Designing a minibinder for a Streptomyces helix-turn-helix protein

A methionine, flexible and nonpolar, projects from a helix of the target, a helix-turn-helix domain containing protein from Streptomyces acidiscabies. Aromatic and aliphatic side chains of the starting design, a three-helix minibinder of 63 residues, gather around it. Every structure and outcome here is computed, and none is measured.

Target sequence: MTLDQVARQAGVGIGTLYRHFPSREALVEALYREEVEQLCASVDTLLAQLRPDLALRSWMDHFADYVEAKREMGDALRALIDTGVVTAATSRERLAGALRHLLAAGAADGTLRADLRAEDMVTAVVGMVSATAIAGGREQLGRLFDLMLDAARGRVGEHGT

Starting design: SAAAVFAEAFEAYARAVEESGGEGAEELFRPFAILIELYRRILRGDDPEEIERLLRALMEELQ

A model of the two together, with the target as the first chain:
């Protein structure tokens, strides 16, 4: 199979990439932007299908799957990603915006606490995924996500003391 | 898995870059664009058998 045949079957059209992405750097930046947008769009998809509390829990799994797939694709790509220009602050702001919508829906229908901050949720989920990638693995991550969901549904000390 | 085959293909790309004197080589941009598109397809959950086949074909062209 020739390189031209591989490109066509992969979905890389003649001139499409060269028209909009004149450099490796521009292509990588567009890739990062698209990835964040897809993660954010998954929130809306889940809310269309699930109660907000279940949508949150499912989104945590989708985010974990995304990070795991990127890790499995190797250190060479990670090094290329690190030279990209998409800032961590921009990505977190977009994710927080999407989750803010989800958390507001949960507060409105009573499936989630009304005092949750989307920024805290992003930080907690990113932190749990990062920590369990080093040790504990996916089984531990699932238990941590379950604990986070329990906390998001109700207040500790619901007994009023 | 398709992600594991991607890692192999990216390593083959990296070797081709090294042999041609750097990442600026114009003939290496198309292989790079193919890798990036297949990366996107892996993350979308597209058919892993098709992706693996294309990645292996790319690795052969890089040799």
């Amino acid at each position: 199979m020739t390189l031209d045949q591989v490109a066509r079957q992969a979905g890389v059209g003649i001139g499409t990439l060269y028209r909009h992405f004149p450099s490796r750097e521009a292509l990588v930046e567009a890739l990062y932007r698209e990835e964040v947008e897809q993660l954010c769009a998954s929130v809306d998809t889940l809310l269309a299908q699930l109660r907000p509390d279940l949508a949150l829990r499912s989104w945590m799994d989708h985010f974990a799957d995304y990070v795991e797939a990127k890790r499995e694709m190797g250190d060479a790509l990670r090094a290329l990603i690190d030279t990209g220009v998409v800032t961590a602050a921009t990505s977190r702001e977009r994710l927080a915006g999407a989750l803010r919508h989800l958390l507001a829906a949960g507060a409105a229908d009573g499936t989630l606490r009304a005092d949750l901050r989307a920024e805290d949720m992003v930080t907690a989920v990113v932190g749990m995924v990062s920590a369990t990638a080093i040790a504990g693995g996916r089984e531990q991550l699932g238990r941590l996500f379950d604990l986070m969901l329990d906390a998001a549904r109700g207040r500790v000390g619901e007994h009023g003391t | 898995s398709a992600a594991a085959v991607f890692a192999e293909a990216f390593e083959a790309y990296a070797r081709a870059v090294e042999e041609s004197g750097g990442e600026g080589a114009e003939e290496l941009f198309r292989p790079f664009a193919i890798l990036i598109e297949l990366y996107r397809r892996i993350l979308r959950g597209d058919d892993p058998e098709e992706i693996e086949r294309l990645l292996r074909a790319l690795m052969e062209e890089l040799q």

That methionine is the target's M73. The binder's first helix lies against M73 and L77, its second reaches from target L3 across L27 and L31 to Y66, and its third meets the start of the target chain. Substitutions always refer to the binder. Each trial is made on the best design so far and compared with it, and only improvements are carried forward.

What happens with E23R+P31A+I36F? The predicted effect is negative. In the binder's loop, position 23 loses its contact with target R24. In the second helix, alanine only grazes target L3, where proline packed, while phenylalanine adds target A30 to L27 and L31. The losses may outweigh that gain, but no single substitution can be blamed.

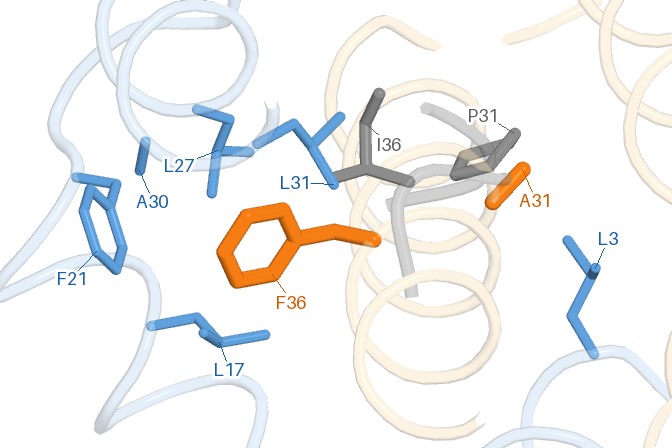
I36F and P31A, with old side chains in gray, new ones in orange, and target residues including L3, L27, A30 and L31 in blue. Dashes in these pictures mark polar contacts in a single prediction; only those that persist from model to model count as bonds in the text.

How does A4R, in the first helix, fare? It is predicted to stabilize the complex and is kept. The alanine brushed target E72, and the arginine has no steady partner, so local contacts do not explain the gain. The whole binder shifts, bringing its A3 against target M73 and its F6 against target L31.

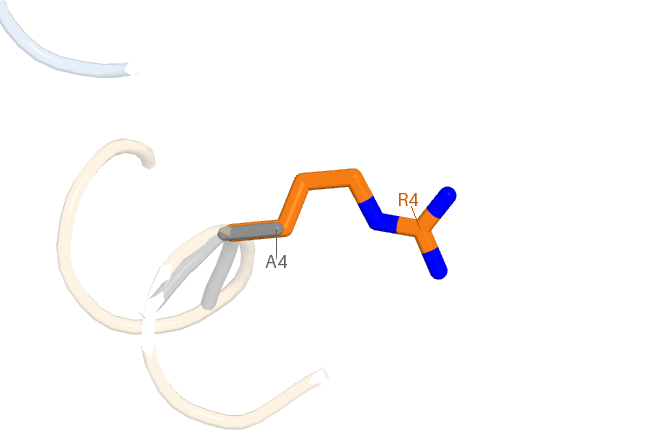
A4R, with the old binder laid onto the new pose and no target residue close enough to draw.

What does E37L do in the second helix? It is computed to be strongly unfavorable. The glutamate lay against target V6, Q9 and A10, and with leucine the binder cannot be placed reliably. Despite its partly nonpolar neighbors, this position may need a polar tip.

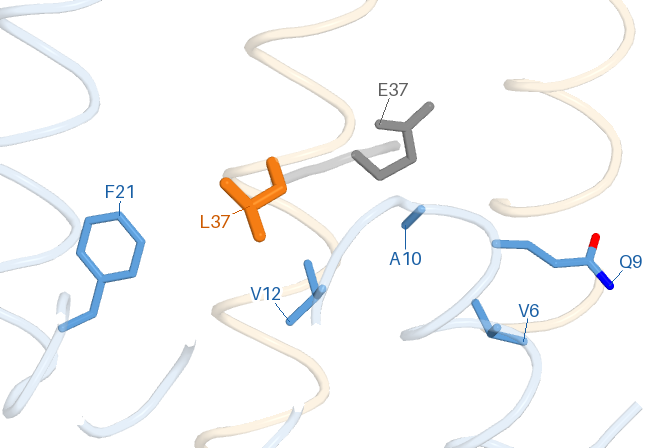
E37L with target V6, Q9, A10, V12 and F21.

What about Y13R+A25E+A33S? This design is predicted to bind much more weakly, and its placement is uncertain. Binder Y13 had packed against target L27 and hydrogen bonded to the backbone of P22. Binder A25 met target F21, and binder A33 skimmed target A10 and I14. Adding charge and polarity along these largely nonpolar contacts plausibly disrupts them.

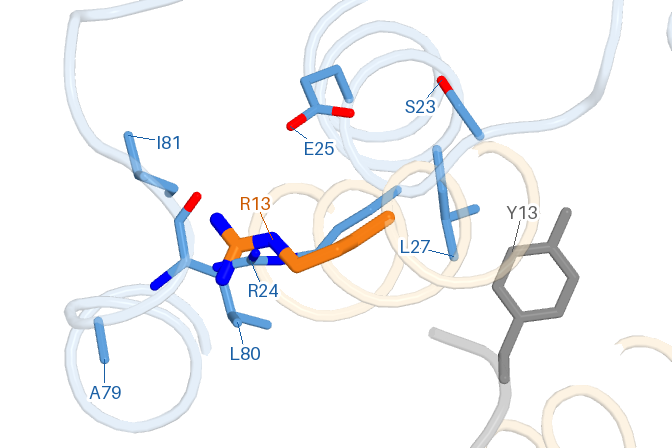
Y13R laid onto the earlier pose, with target residues including R24, L27 and L80.

How does the complex respond to R41D+L43Q+R53P? The predicted effect is strongly negative, leaving no dependable pose. Binder R41 had hydrogen bonded to target Q9, binder L43 had packed against target E35 and Y66, and binder R53 had bonded to the backbone of target M1. Any of these could matter, and proline may also distort the third helix.

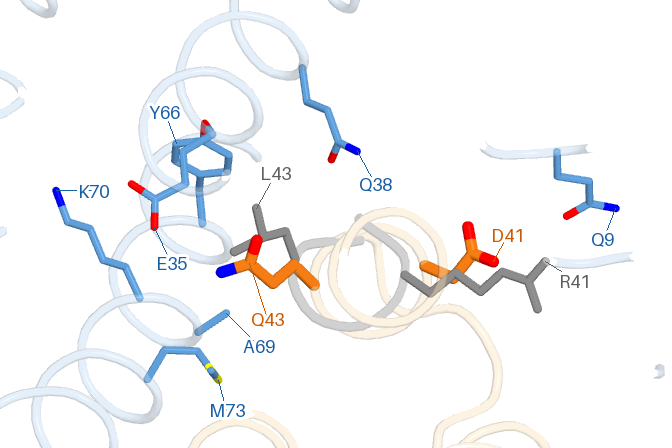
L43Q and R41D laid onto the earlier pose, with target residues including Q9, E35 and Y66.

What if E37R reverses the charge at position 37? It is predicted to destabilize the complex greatly. No trustworthy arrangement replaces the glutamate's contacts with target V6, Q9 and A10. Polarity alone seems insufficient here, and arginine may be too long or unsuitably charged.

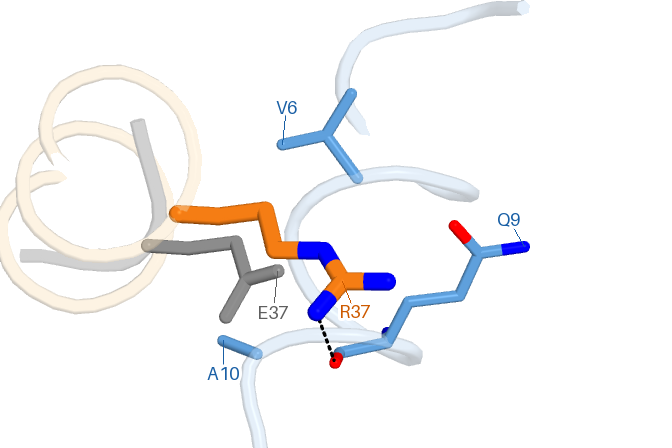
E37R with target V6, Q9 and A10.

What comes of R53L+L58W+E61I in the third helix? The set is computed to be highly unfavorable, and the pose becomes unclear. Leucine cannot make the arginine's hydrogen bond to the backbone of target M1. Binder L58 and E61 both rested on target L3, where tryptophan may be too bulky.

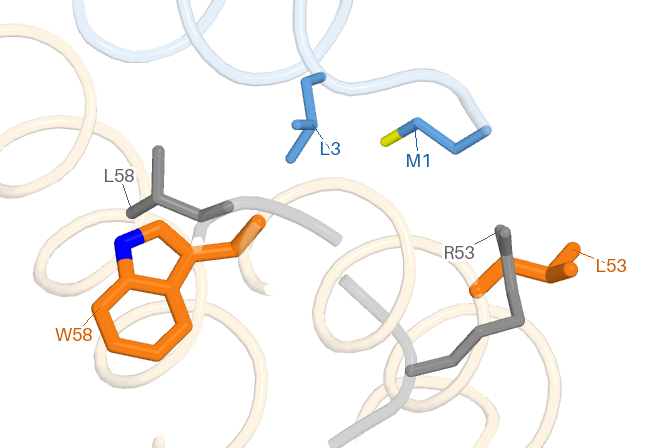
R53L and L58W laid onto the earlier pose, with target M1 and L3.

How does F6L, in the first helix, affect things? The variant is predicted to bind far more weakly, with no reliable placement. The phenylalanine spanned target L31 and M73. Leucine is also nonpolar, so the ring's reach and flat surface are probably what count.

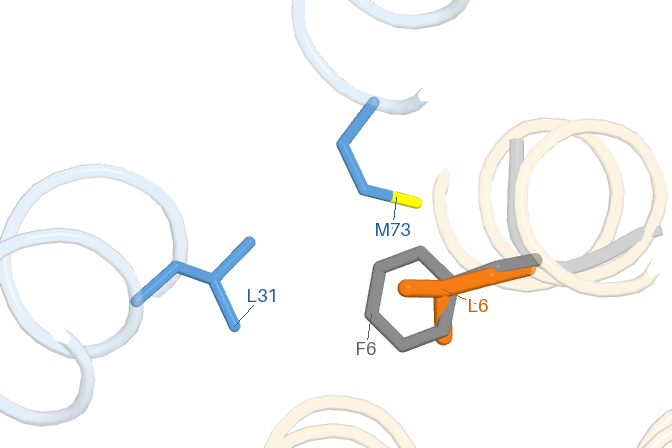
F6L laid onto the earlier pose, with target L31 and M73.

And R41N, in the second helix? Its predicted effect is strongly negative, and its new contacts cannot be read with confidence. Arginine lay along target M1 and hydrogen bonded to Q9. Asparagine, like the aspartate tried earlier, is probably too short to do the same.

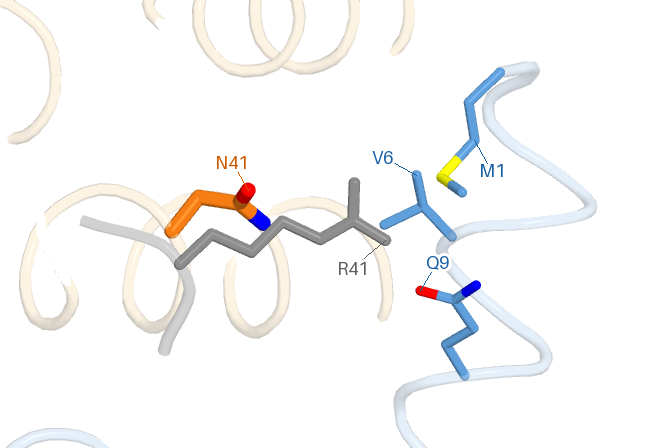
R41N laid onto the earlier pose, with target M1, V6 and Q9.

What follows from F29D+L43F+L58H? Together they are predicted to destabilize the complex severely. Binder position 29 trades packing against target Y18 and P22 for a salt bridge with R19. Binder F43 adds target A69 and K70, and binder H58 stays on target L3. Elsewhere, binder Y13 loses its hydrogen bond to target P22. The new contacts apparently cannot make up for a looser hold on that target loop.

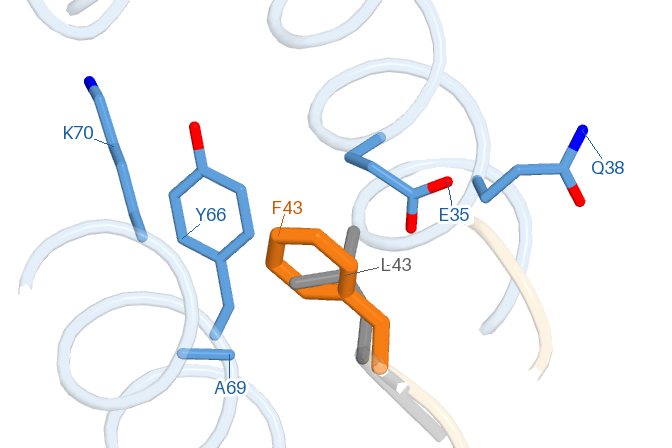
L43F with target E35, Q38, Y66, A69 and K70.

What does G22L do in the binder's loop? It is computed to be very unfavorable, giving no clear pose. Glycine only brushed target F21. Leucine might crowd that ring, or the loop might need a backbone shape that glycine adopts more easily.

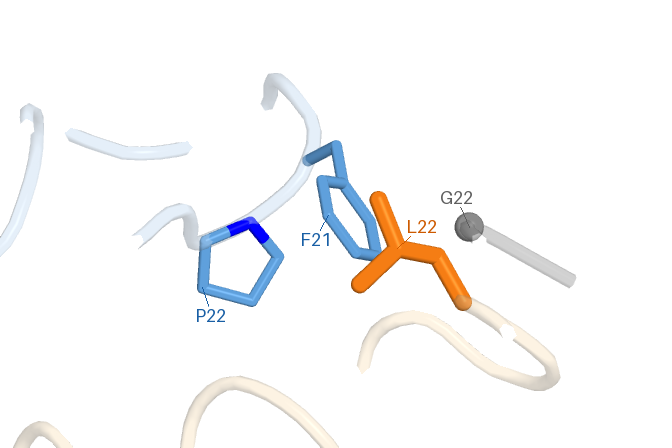
G22L laid onto the earlier pose, with target F21 and P22.

How does L38M fare in the second helix? The design is predicted to bind more weakly. The side chain moves from target V6 to A10, while the binder's Y13 and A25 lose their links to target P22 and F21. Replacing a branched side chain with a straight one may alter how the binder sits.

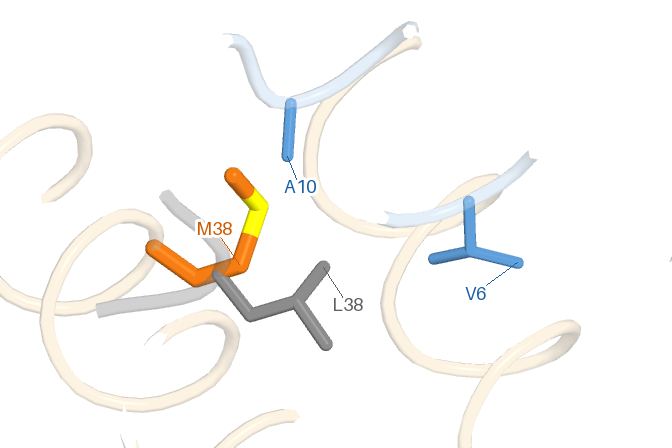
L38M with target V6 and A10.

What about I34D+L35V+I36V, midway along that helix? The predicted effect is sharply negative, and the binder has no convincing placement. Binder I34 had covered target L3, V6 and A7, while binder L35 and I36 both met target L27. Burying a charge and shortening its neighbors probably undermines this nonpolar packing.

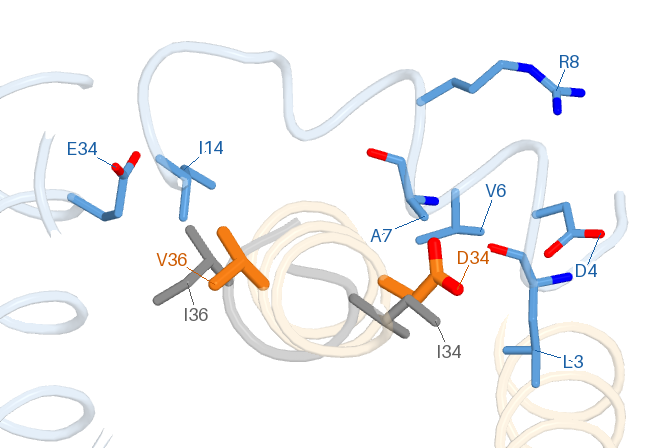
I36V and I34D laid onto the earlier pose, with target residues including L3, V6, A7 and I14.

What happens with A7G+G24P+F32A? The combination is predicted to stabilize the complex greatly and becomes the best design so far. Binder P24 settles against target F21 and P22, where glycine had no steady contact. Binder position 32 gives up broad packing on target I14, Y18, P22, A26 and L27 for a light touch on P22 and L27, and binder position 7 leaves target A76 to graze M73. The pose shifts, and binder S1 gains a hydrogen bond to target E72. Proline may stiffen the loop while the smaller residues let the helices reseat, but their contributions cannot be separated.

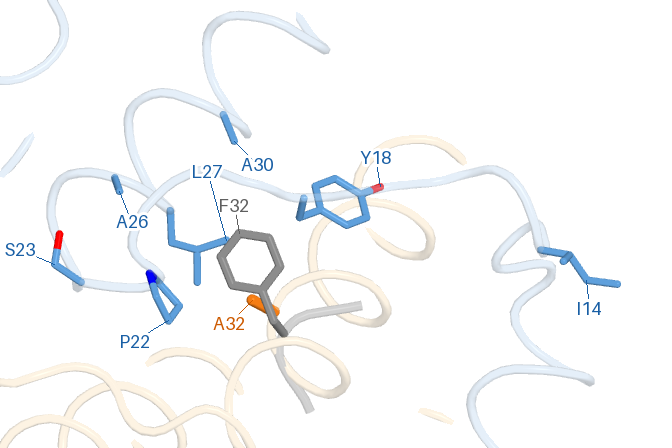
F32A with target residues including I14, Y18, P22 and L27.

What comes of A3P+A14S+E37N? The design is predicted to bind more tightly, and all three are kept. Binder P3 adds target E72 to A69 and M73. Binder S14 stays against target R24, and binder N37 retains target G11 and V12, the glutamate's neighbors since the last shift. Elsewhere, binder I42 reaches target M73. A compact polar residue may suit position 37, though asparagine arrives with other substitutions and in a different setting from leucine and arginine.

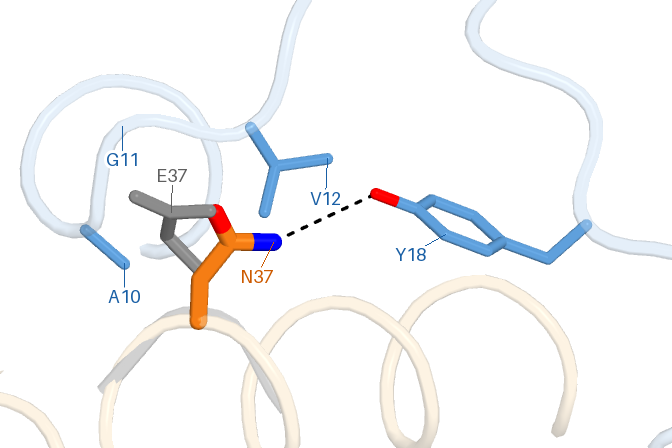
E37N with target A10, G11, V12 and Y18.

How does the complex respond to F10Y+R30E+L43E? They are computed to be strongly unfavorable. Binder position 30 swaps a salt bridge with target D4 for a like-charge pairing, and binder E43 leaves target Y66 and sits near the acidic E34 and E35. Binder Y10 keeps target L27, V28 and L77 but loses R24. Charge repulsion is a likely cause, although the tyrosine may contribute.

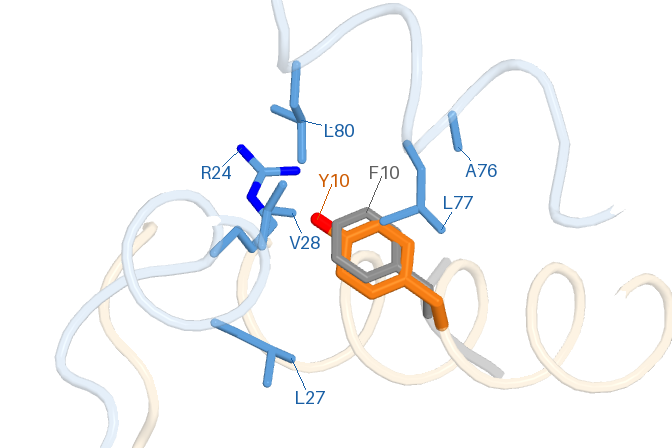
F10Y with target residues including R24, L27, V28 and L77.

What does L43M do? Its predicted effect is negative. Methionine still meets target Y66 and adds a backbone hydrogen bond to it, but loses leucine's packing against target E35 and Q38. Leucine's compact, branched shape seems to fit better, consistent with the trials containing glutamine, phenylalanine or glutamate here.

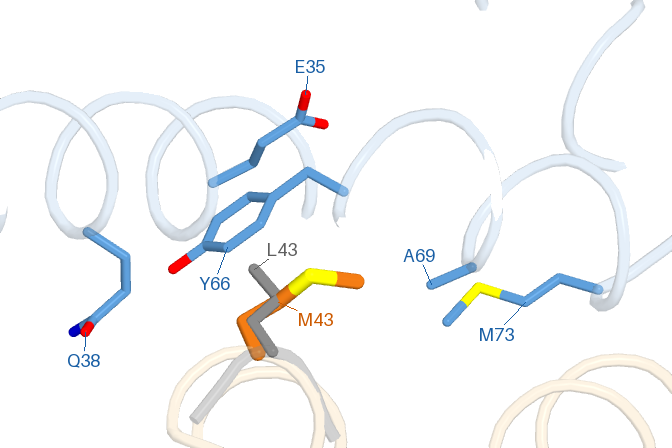
L43M with target E35, Q38, Y66, A69 and M73.

The best design overall carries A3P+A4R+A7G+A14S+G24P+F32A+E37N. It is predicted to bind far more tightly than the start, with a confidently modelled interface.

Final design: SAPRVFGEAFEAYSRAVEESGGEPAEELFRPAAILINLYRRILRGDDPEEIERLLRALMEELQ

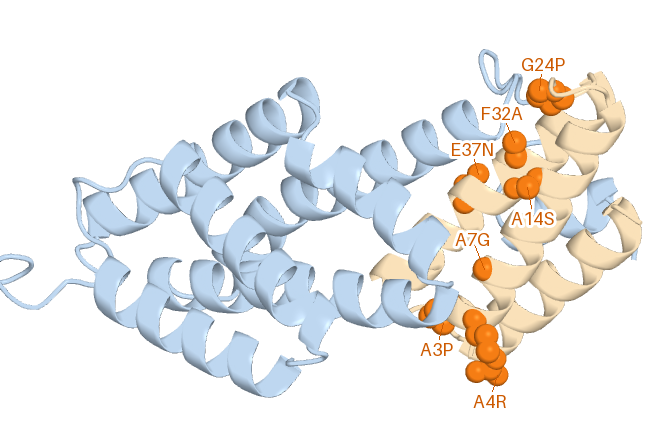
The final complex, with the target in pale blue, the binder in pale orange, and side chains that differ from the start as orange spheres.

The predictions favor a nonpolar core: aromatic binder F6 against target L31, M73 and L77, binder F10 against target L27 and V28, and binder Y39 against target L31 and M73, with a hydrogen bond to E35. Branched nonpolar residues at binder positions 34, 36, 38 and 43 extend the interface from target L3 to Y66. Around it, binder arginines 30 and 40 pair with target D4 and E34, and arginines 41 and 53 reach target Q9. Some of these roles, including those of binder Y39 and R40, rest on modelled contacts alone.

The predictions also favor arginine at binder position 4 and, as groups, proline at 24 with small residues at 7 and 32, and proline at 3 with compact polar residues at 14 and 37. They argue against acidic side chains facing target D4, E34 or E35, charges on the nonpolar patches, shortening binder F6 or R41, methionine at 38 or 43, leucine at 22, and leucine or arginine at 37.